# Reading a nanobody interface on a Eubacteriales RNA-binding protein

The target, an RNA-binding protein from Eubacteriales: MAKIIDLKILPEYFSPVEKGVKKFEIRYNDRDYAVGDMLILREYDGECYTGRRVAVKITYIFNGGTYGVSDGYVILSIEKIKRRDRNVKKNN

The starting nanobody: QVQLVESGGGLVQAGGSLRLACIASGRTSSIIFTAWFRQAPGKEREFVAAIVRSRGNTYYGESVKGRFTISRDNAKNTVYLQMNRLKPEDTAVYFCAADDDSGGNPARAREYSFWGQGTQVTVSS

This is the structural model for those sequences.
């Protein structure tokens, strides 16, 4: 079963993900990330959570240790989860 | 939640050494990075070093590479900063910080949720 993983994200990275422009996340792989997992990215301004969040699904994982990406890191391809899609499932 | 307490600061002559310790308590198994940052009067906070709790990967600021060594003892929930060949420009308050929810850039202070109160390091000529 796909996991739901909460992560904090700084405002400068939150905004492009929310707009659908930034389609990846670079994270140290401490969470056993898998394709199909959902990330809840909670905006954190360096002092507190702002209350904004965005849900994304992992669609592909690149393991680091090559191409200049540090060992232990992953690059997660992400797809924003559309509100309309969730509402359609609720109205079944 | 995580609480962090620093120790080992003090006054030392240039060329000398100090070892700082950061003791963590609370939900310590959730820590991804433990890091040291420093701040001199009138300057912005500067990244010093970080270590990954699980695998022990280390990261260093350019100004301290080759002189400082970060290490950890997970059984004691303690992270150490060995500072060798100290210079007057190393004078600062040194802060321990921990990250449990990001796993992002270990050098970025704004990604760290938990902070100690700091310990003063003064390097005299």
């Amino acid at each position: 079963m796909a996991k739901i993983i909460d992560l904090k994200i700084l405002p400068e990275y939150f905004s492009p993900v929310e707009k659908g422009v930034k389609k990846f996340e670079i994270r140290y792989n401490d969470r056993d990330y898998a394709v199909g997992d959902m990330l809840i990215l909670r905006e954190y301004d360096g002092e507190c959570y702002t209350g904004r969040r965005v849900a994304v699904k992992i669609t592909y994982i690149f393991n680091g240790g090559t191409y200049g990406v540090s060992d232990g890191y992953v690059i997660l391809s992400i797809e924003k989860i559309k509100r309309r899609d969730r509402n359609v499932k609720k109205n079944n | 939640q995580v609480q962090l307490v620093e120790s080992g600061g003090g006054l030392v002559q240039a060329g000398g050494s100090l070892r700082l310790a950061c003791i963590a308590s609370g939900r310590t198994s959730s820590i991804i990075f433990t890091a040291w940052f420093r701040q001199a009067p009138g300057k912005e906070r500067e990244f010093v070093a970080a270590i990954v709790r699980s695998r022990g990967n280390t990261y260093y600021g350019e100004s301290v590479k080759g002189r400082f060594t970060i290490s950890r003892d997970n059984a004691k929930n303690t992270v150490y900063l060995q500072m060798n060949r100290l210079k007057p420009e190393d004078t600062a308050v040194y802060f321990c910080a921990a990250d449990d929810d990001s796993g992002g850039n270990p050098a970025r202070a704004r990604e760290y949720s938990f902070w100690g109160q700091g310990t003063q390091v003064t390097v005299s000529s």

The site spans the target's strand residues Lys8, Arg27, Tyr28 and Tyr73, loop residues such as Leu10, Asp30 and Arg31, and the helical Glu12. The binder meets it with all three CDR loops. Numbering runs sequentially along each chain, without antibody conventions.

All structures and outcomes here are computed predictions, not measurements. Each mutant is built on and compared with the reference, the best design so far.

## CDR3 along the target's strands

The first mutant is Gly103Leu+Arg110His. Gly103 forms a backbone-to-backbone hydrogen bond with target Tyr28. Arg110 lies against target Leu10, forms a salt bridge with Glu12 and hydrogen-bonds to the Asp45 backbone. Against the target, the pair makes for a worse predicted binder. Leu103 keeps its bond and adds one to target Tyr73, but His110 retains only Leu10. Histidine is shorter and mostly neutral, which may cost it the polar contacts, though either edit could be responsible for the decline.

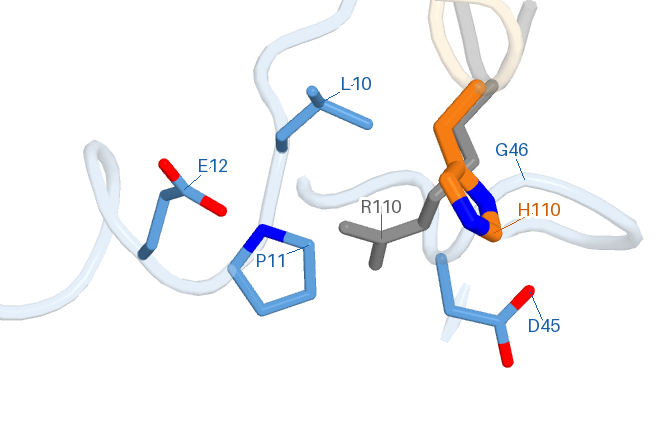
Arg110His near target Leu10, Glu12 and Asp45, with the old side chain gray, the new one orange and target residues blue. Only one of the repeated predictions is pictured each time, with dashes for its possible hydrogen bonds; some don't hold up in repeat predictions, and the text doesn't count them.

Gly103Leu alone replaces the same glycine beside target Tyr28. This variant is predicted to lower affinity. The Tyr28 bond survives, but binder Asp101 loses its backbone pairing with target Lys8, and binder Gly104 its bond to target Tyr73. A side chain here seems to rearrange the neighbouring loop.

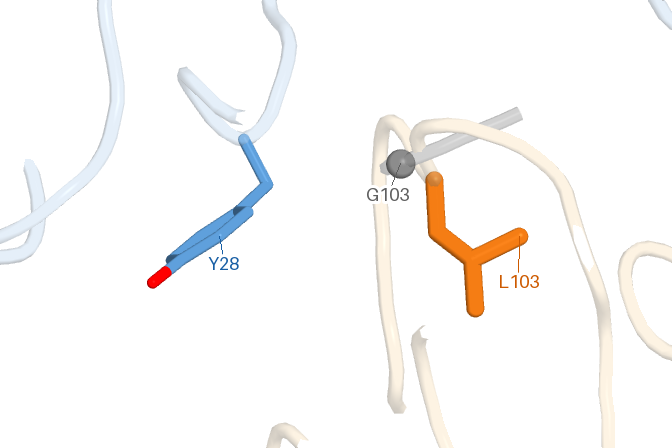
Gly103Leu beside target Tyr28.

Gly103His puts a polar ring at that Tyr28-bonded position. The variant should bind less tightly than the reference. Again the Tyr28 bond holds while the Asp101 pairing and Gly104 bond go, suggesting that glycine suits the loop's shape in this background.

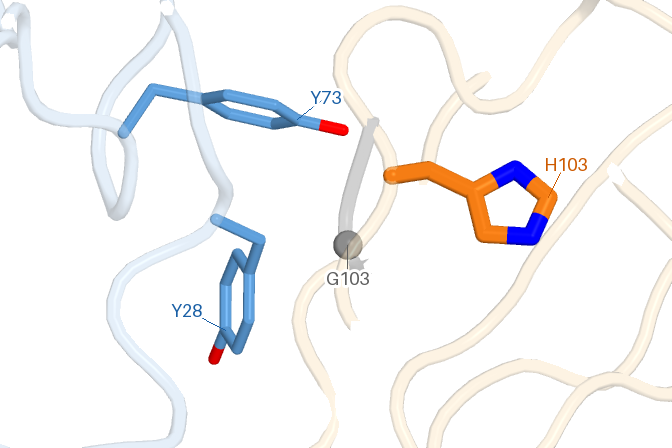
Gly103His with target Tyr28 and Tyr73.

Ser102Asp changes a residue that rests on target Lys8 and bonds through its backbone to Arg27. The edit makes for a worse binder in the prediction. Asp102 gains a salt bridge with Arg27, but binder Asp101 and Glu111 each lose a backbone bond to Lys8. The new charge pair apparently does not repay that disturbance.

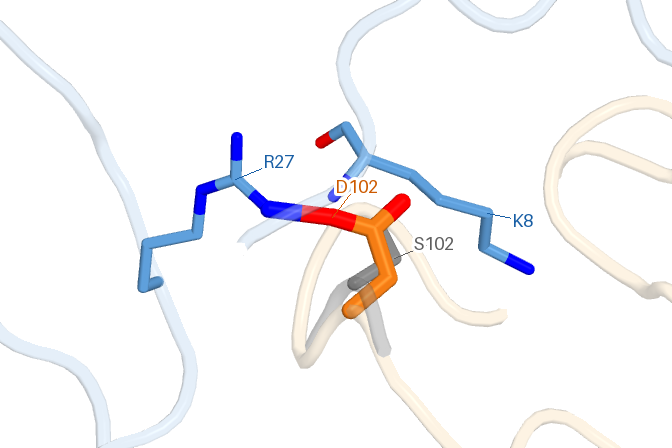
Ser102Asp with target Lys8 and Arg27.

## CDR1, CDR2 and the edges of the site

In Ile32Arg+Arg55Met, the CDR1 isoleucine starts against target Asp30, while the CDR2 arginine only grazes target Tyr28, Asp71 and Gly72. The mutant is modelled as affinity-lowering. Arg32 forms a salt bridge with Asp30 but also approaches the target's positive Arg31, and Met55 just brushes Tyr28. Repulsion may offset the attraction, or removing Arg55 may be the cost.

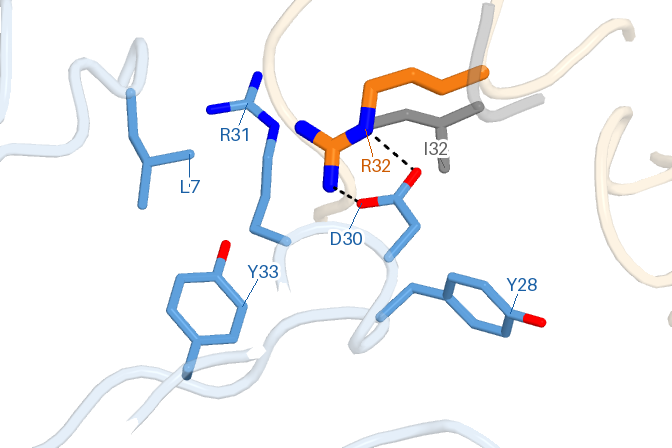
Ile32Arg with target Asp30 and Arg31.

Tyr59Arg+Tyr112Asp replaces two lightly engaged tyrosines: Tyr59 in CDR2, near target Tyr28 and Tyr73, and Tyr112 in CDR3, near target Lys8 and Tyr44. This variant should bind far less tightly than the reference. No reliable binding pose emerges, so contacts cannot explain the result. One or both rings may support the binder's own loops.

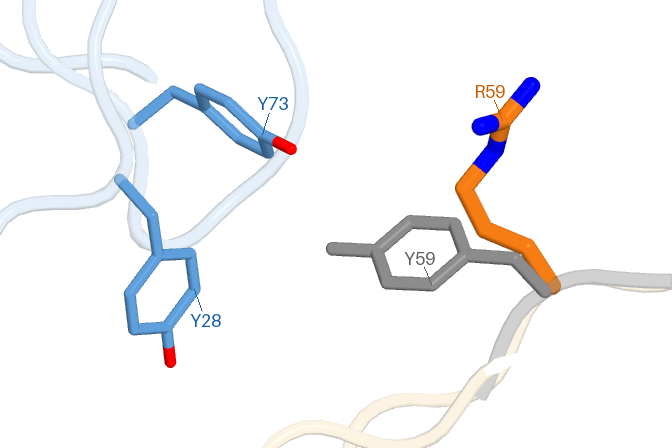
Tyr59Arg laid onto the reference pose, near target Tyr28 and Tyr73.

Val52Thr alters a CDR2 residue that sits against target Tyr28. It makes for a better predicted binder and becomes the reference. Thr52 keeps the packing and adds a hydrogen bond to Tyr28, while binder Arg55 gains one to the target's Gly72 backbone. Threonine is shaped like valine, so it probably supplies a polar partner without spoiling the fit.

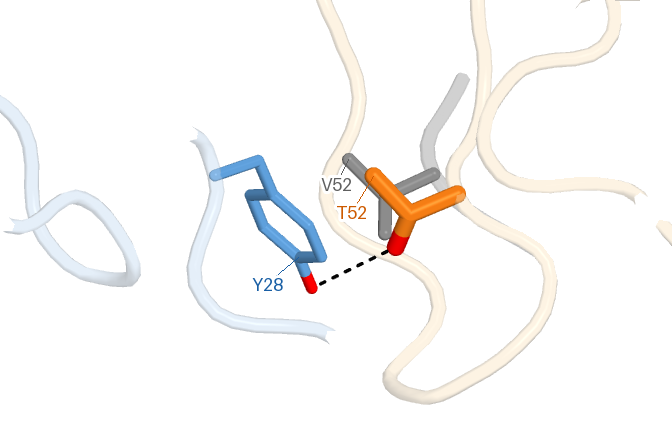
Val52Thr against target Tyr28.

## CDR3 and its neighbouring loops

Ile32Arg+Glu111Leu changes the isoleucine on target Asp30 and a glutamate that touches target Leu10 and bonds through its backbone to Lys8. The variant is predicted to lower affinity sharply. Leu111 adds packing on Lys8. Arg32 bonds to the Asp30 backbone and crowds Arg31, with no salt bridge, while binder Arg55 loses its bonds to target Tyr28 and Gly72. Uncompensated repulsion may contribute, but neither edit is isolated.

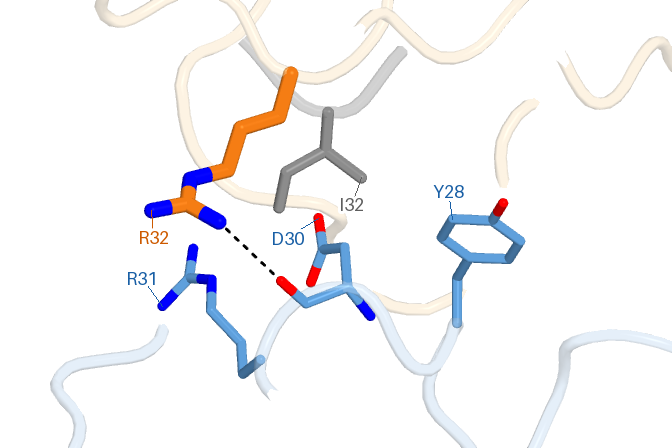
Ile32Arg near target Tyr28, Asp30 and Arg31.

Tyr59Gln+Ser102Glu replaces a ring now lying on target Tyr73 and the serine touching target Lys8 and Arg27. The mutant should bind much less tightly than the reference. Glu102 gains a salt bridge with target Arg31 and a hydrogen bond to Tyr33, but stops packing on Lys8, and Gln59 scarcely reaches Tyr73. Lost packing may outweigh the polar gains.

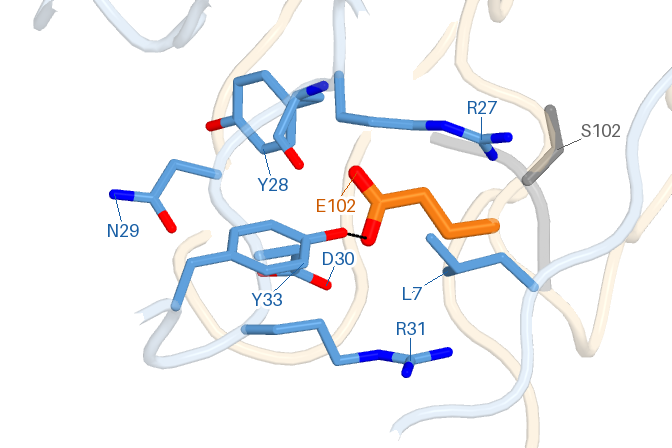
Ser102Glu with target Arg27, Arg31 and Tyr33.

Tyr112Thr+Ser113Val changes the tyrosine skirting target Lys8 and Tyr44 and the serine hydrogen-bonded to Lys8. The pair makes for a far worse predicted binder, with no dependable pose. Valine lacks serine's hydroxyl, and Tyr112 has now been replaced in both mutants without a clear pose. Either could matter.

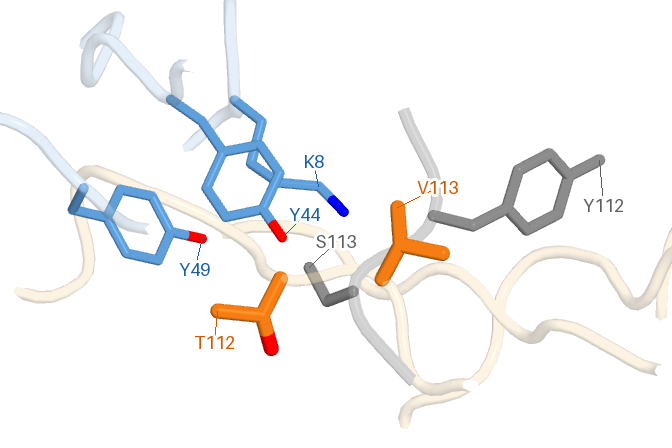
Tyr112Thr+Ser113Val laid onto the reference pose, near target Lys8, Tyr44 and Tyr49.

Ile32Arg+Gly103Leu revisits the residues beside target Asp30 and Tyr28, now with Thr52 present. The variant is computed to enhance affinity and becomes the reference. Arg32 makes both the salt bridge and the backbone bond with Asp30, although Arg31 remains close. Leu103 bonds through its backbone to target Tyr28 and Tyr73, and binder Tyr59 reaches the target's Asp71 backbone. Each edit previously appeared only in poorer mutants, so their value probably depends on each other or on Thr52.

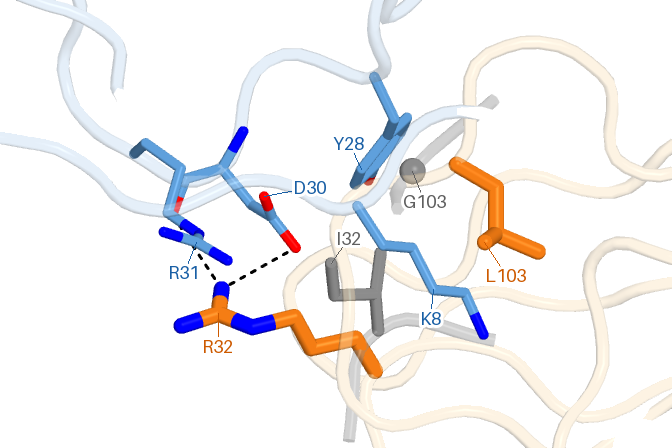
Ile32Arg+Gly103Leu with target Lys8, Tyr28, Asp30 and Arg31.

## CDR3 beside Tyr28 and Tyr73

Leu103Ser shrinks the residue whose backbone now holds target Tyr28 and Tyr73. This variant should bind far less tightly than the reference. Ser103 loses those bonds and merely grazes target Arg27, while binder Pro106 leaves Tyr73. In this background, leucine's bulk may keep the backbone in position.

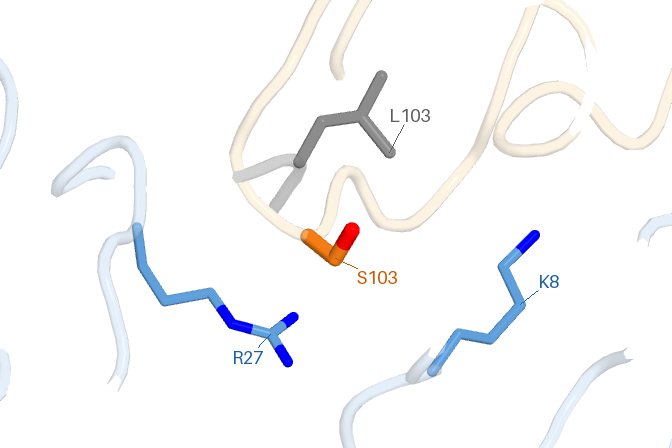
Leu103Ser near target Lys8 and Arg27.

Leu103Ala trims the same tyrosine-bonded residue to a methyl group. It makes for a worse predicted binder. Ala103 keeps the Tyr73 bond but loses Tyr28, and binder Glu111 loses its bond to target Lys8. A small nonpolar side chain seems only a partial substitute.

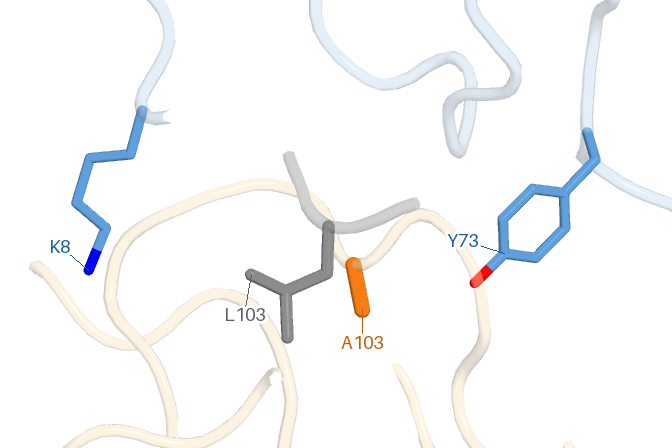
Leu103Ala with target Lys8 and Tyr73.

## Around the target's Lys8 and Leu10

In Asp101Gln+Arg108Tyr, the original aspartate lies on target Leu7 and Lys8, bonds to the Lys8 backbone and pairs with Arg31. The arginine touches target Leu10, pairs with Glu12 and hydrogen-bonds to Tyr13. The mutant is predicted to be strongly affinity-lowering. Gln101 gains a bond to target Tyr49 but loses the Arg31 salt bridge, and Tyr108 keeps only Leu10. Neutralizing Asp101 is a plausible cause, though the edits are not separated.

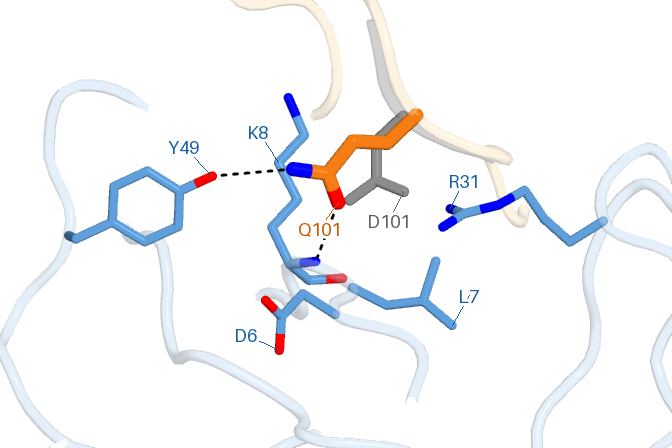
Asp101Gln with target Leu7, Lys8, Arg31 and Tyr49.

Phe33Val+Asp101Glu shrinks the CDR1 ring lying on target Tyr28 and lengthens the aspartate between target Lys8 and Arg31. The variant should bind much less tightly than the reference. Its pose is too uncertain to interpret. Since the charge is preserved, lost aromatic packing or the acid's extra length may be responsible.

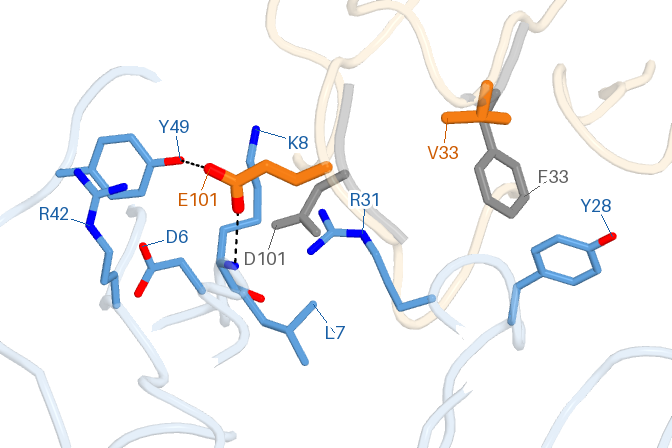
Phe33Val+Asp101Glu laid onto the reference pose, near target Lys8, Tyr28 and Arg31.

Arg108Ile+Glu111Leu replaces two charged residues on target Leu10. Arg108 also holds target Glu12 and Tyr13, and the Glu111 backbone bonds to Lys8. The pair makes for a better predicted binder and becomes the reference. Ile108 gives up the polar contacts and only brushes Leu10, while Leu111 keeps the backbone bond and packs against both Lys8 and Leu10. Leucine plausibly suits this nonpolar patch, which includes lysine's hydrocarbon stem. It also appeared in a much poorer mutant, however, so the credit stays with the pair.

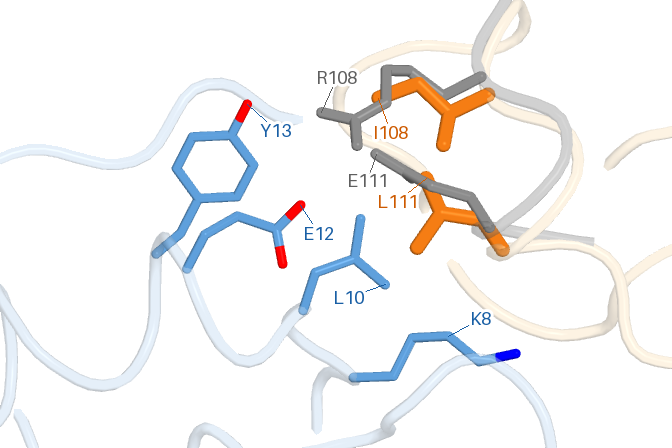
Arg108Ile+Glu111Leu with target Lys8, Leu10, Glu12 and Tyr13.

Asp99Glu lengthens an acid that forms a salt bridge with target Lys8. The variant is modelled as affinity-lowering. The bridge persists, but binder Tyr59 loses its bond to target Asp71, and binder Leu103 its bond to target Tyr73. The extra carbon may nudge the binder out of alignment.

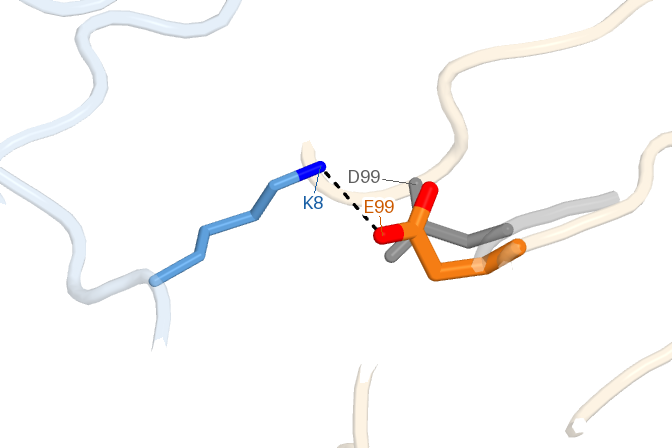
Asp99Glu beside target Lys8.

## The whole interface

The best design carries Ile32Arg+Val52Thr+Gly103Leu+Arg108Ile+Glu111Leu. It is predicted to bind far better than the start, with a confidently modelled interface.

Its sequence: QVQLVESGGGLVQAGGSLRLACIASGRTSSIRFTAWFRQAPGKEREFVAAITRSRGNTYYGESVKGRFTISRDNAKNTVYLQMNRLKPEDTAVYFCAADDDSLGNPAIARLYSFWGQGTQVTVSS

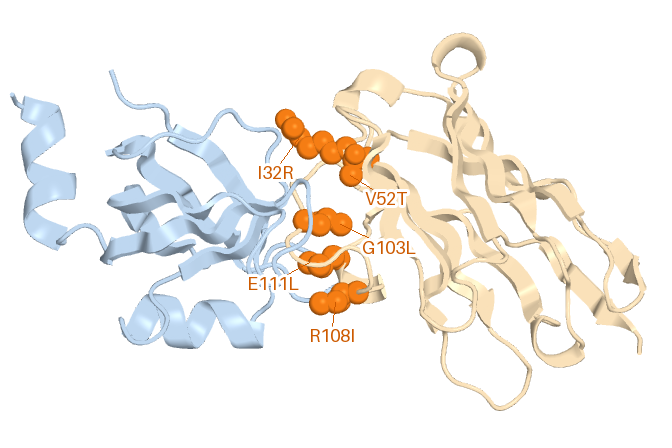
The final complex, with the target pale blue, the binder pale orange and side chains that differ from the start as orange spheres.

## What this target wants from a binder

Around target Tyr28 and Tyr73, the predictions favor aromatic packing joined to hydrogen bonds. The binder supplies rings at Phe33 and Tyr59, polar partners at Ser54 and Asn57, and a small hydroxyl-bearing side chain at Thr52, the only improvement traced to a single edit. Position 103 provides backbone bonds, and its preferred side chain depends on context: glycine in the starting design, leucine once Thr52 and Arg32 are present.

Around target Lys8, they favor short acids at binder positions 99 and 101, the latter pairing with target Arg31, and retaining serines at 102 and 113. Target Leu10 suits Leu111 together with Ile108, while binder Arg110 keeps the salt bridge to target Glu12. Binder Arg32 can pair with target Asp30, but helps only in the right combination.

The predictions argue against longer acids at 99, acids at 102, and shrinking Leu103 in its favorable setting. Replacing Phe33, Tyr59, Asp101 or Tyr112 also looks risky, although that evidence comes only from paired edits. Throughout, an added salt bridge is no guarantee of better predicted binding, so judge each edit by what happens to the surrounding loop as well.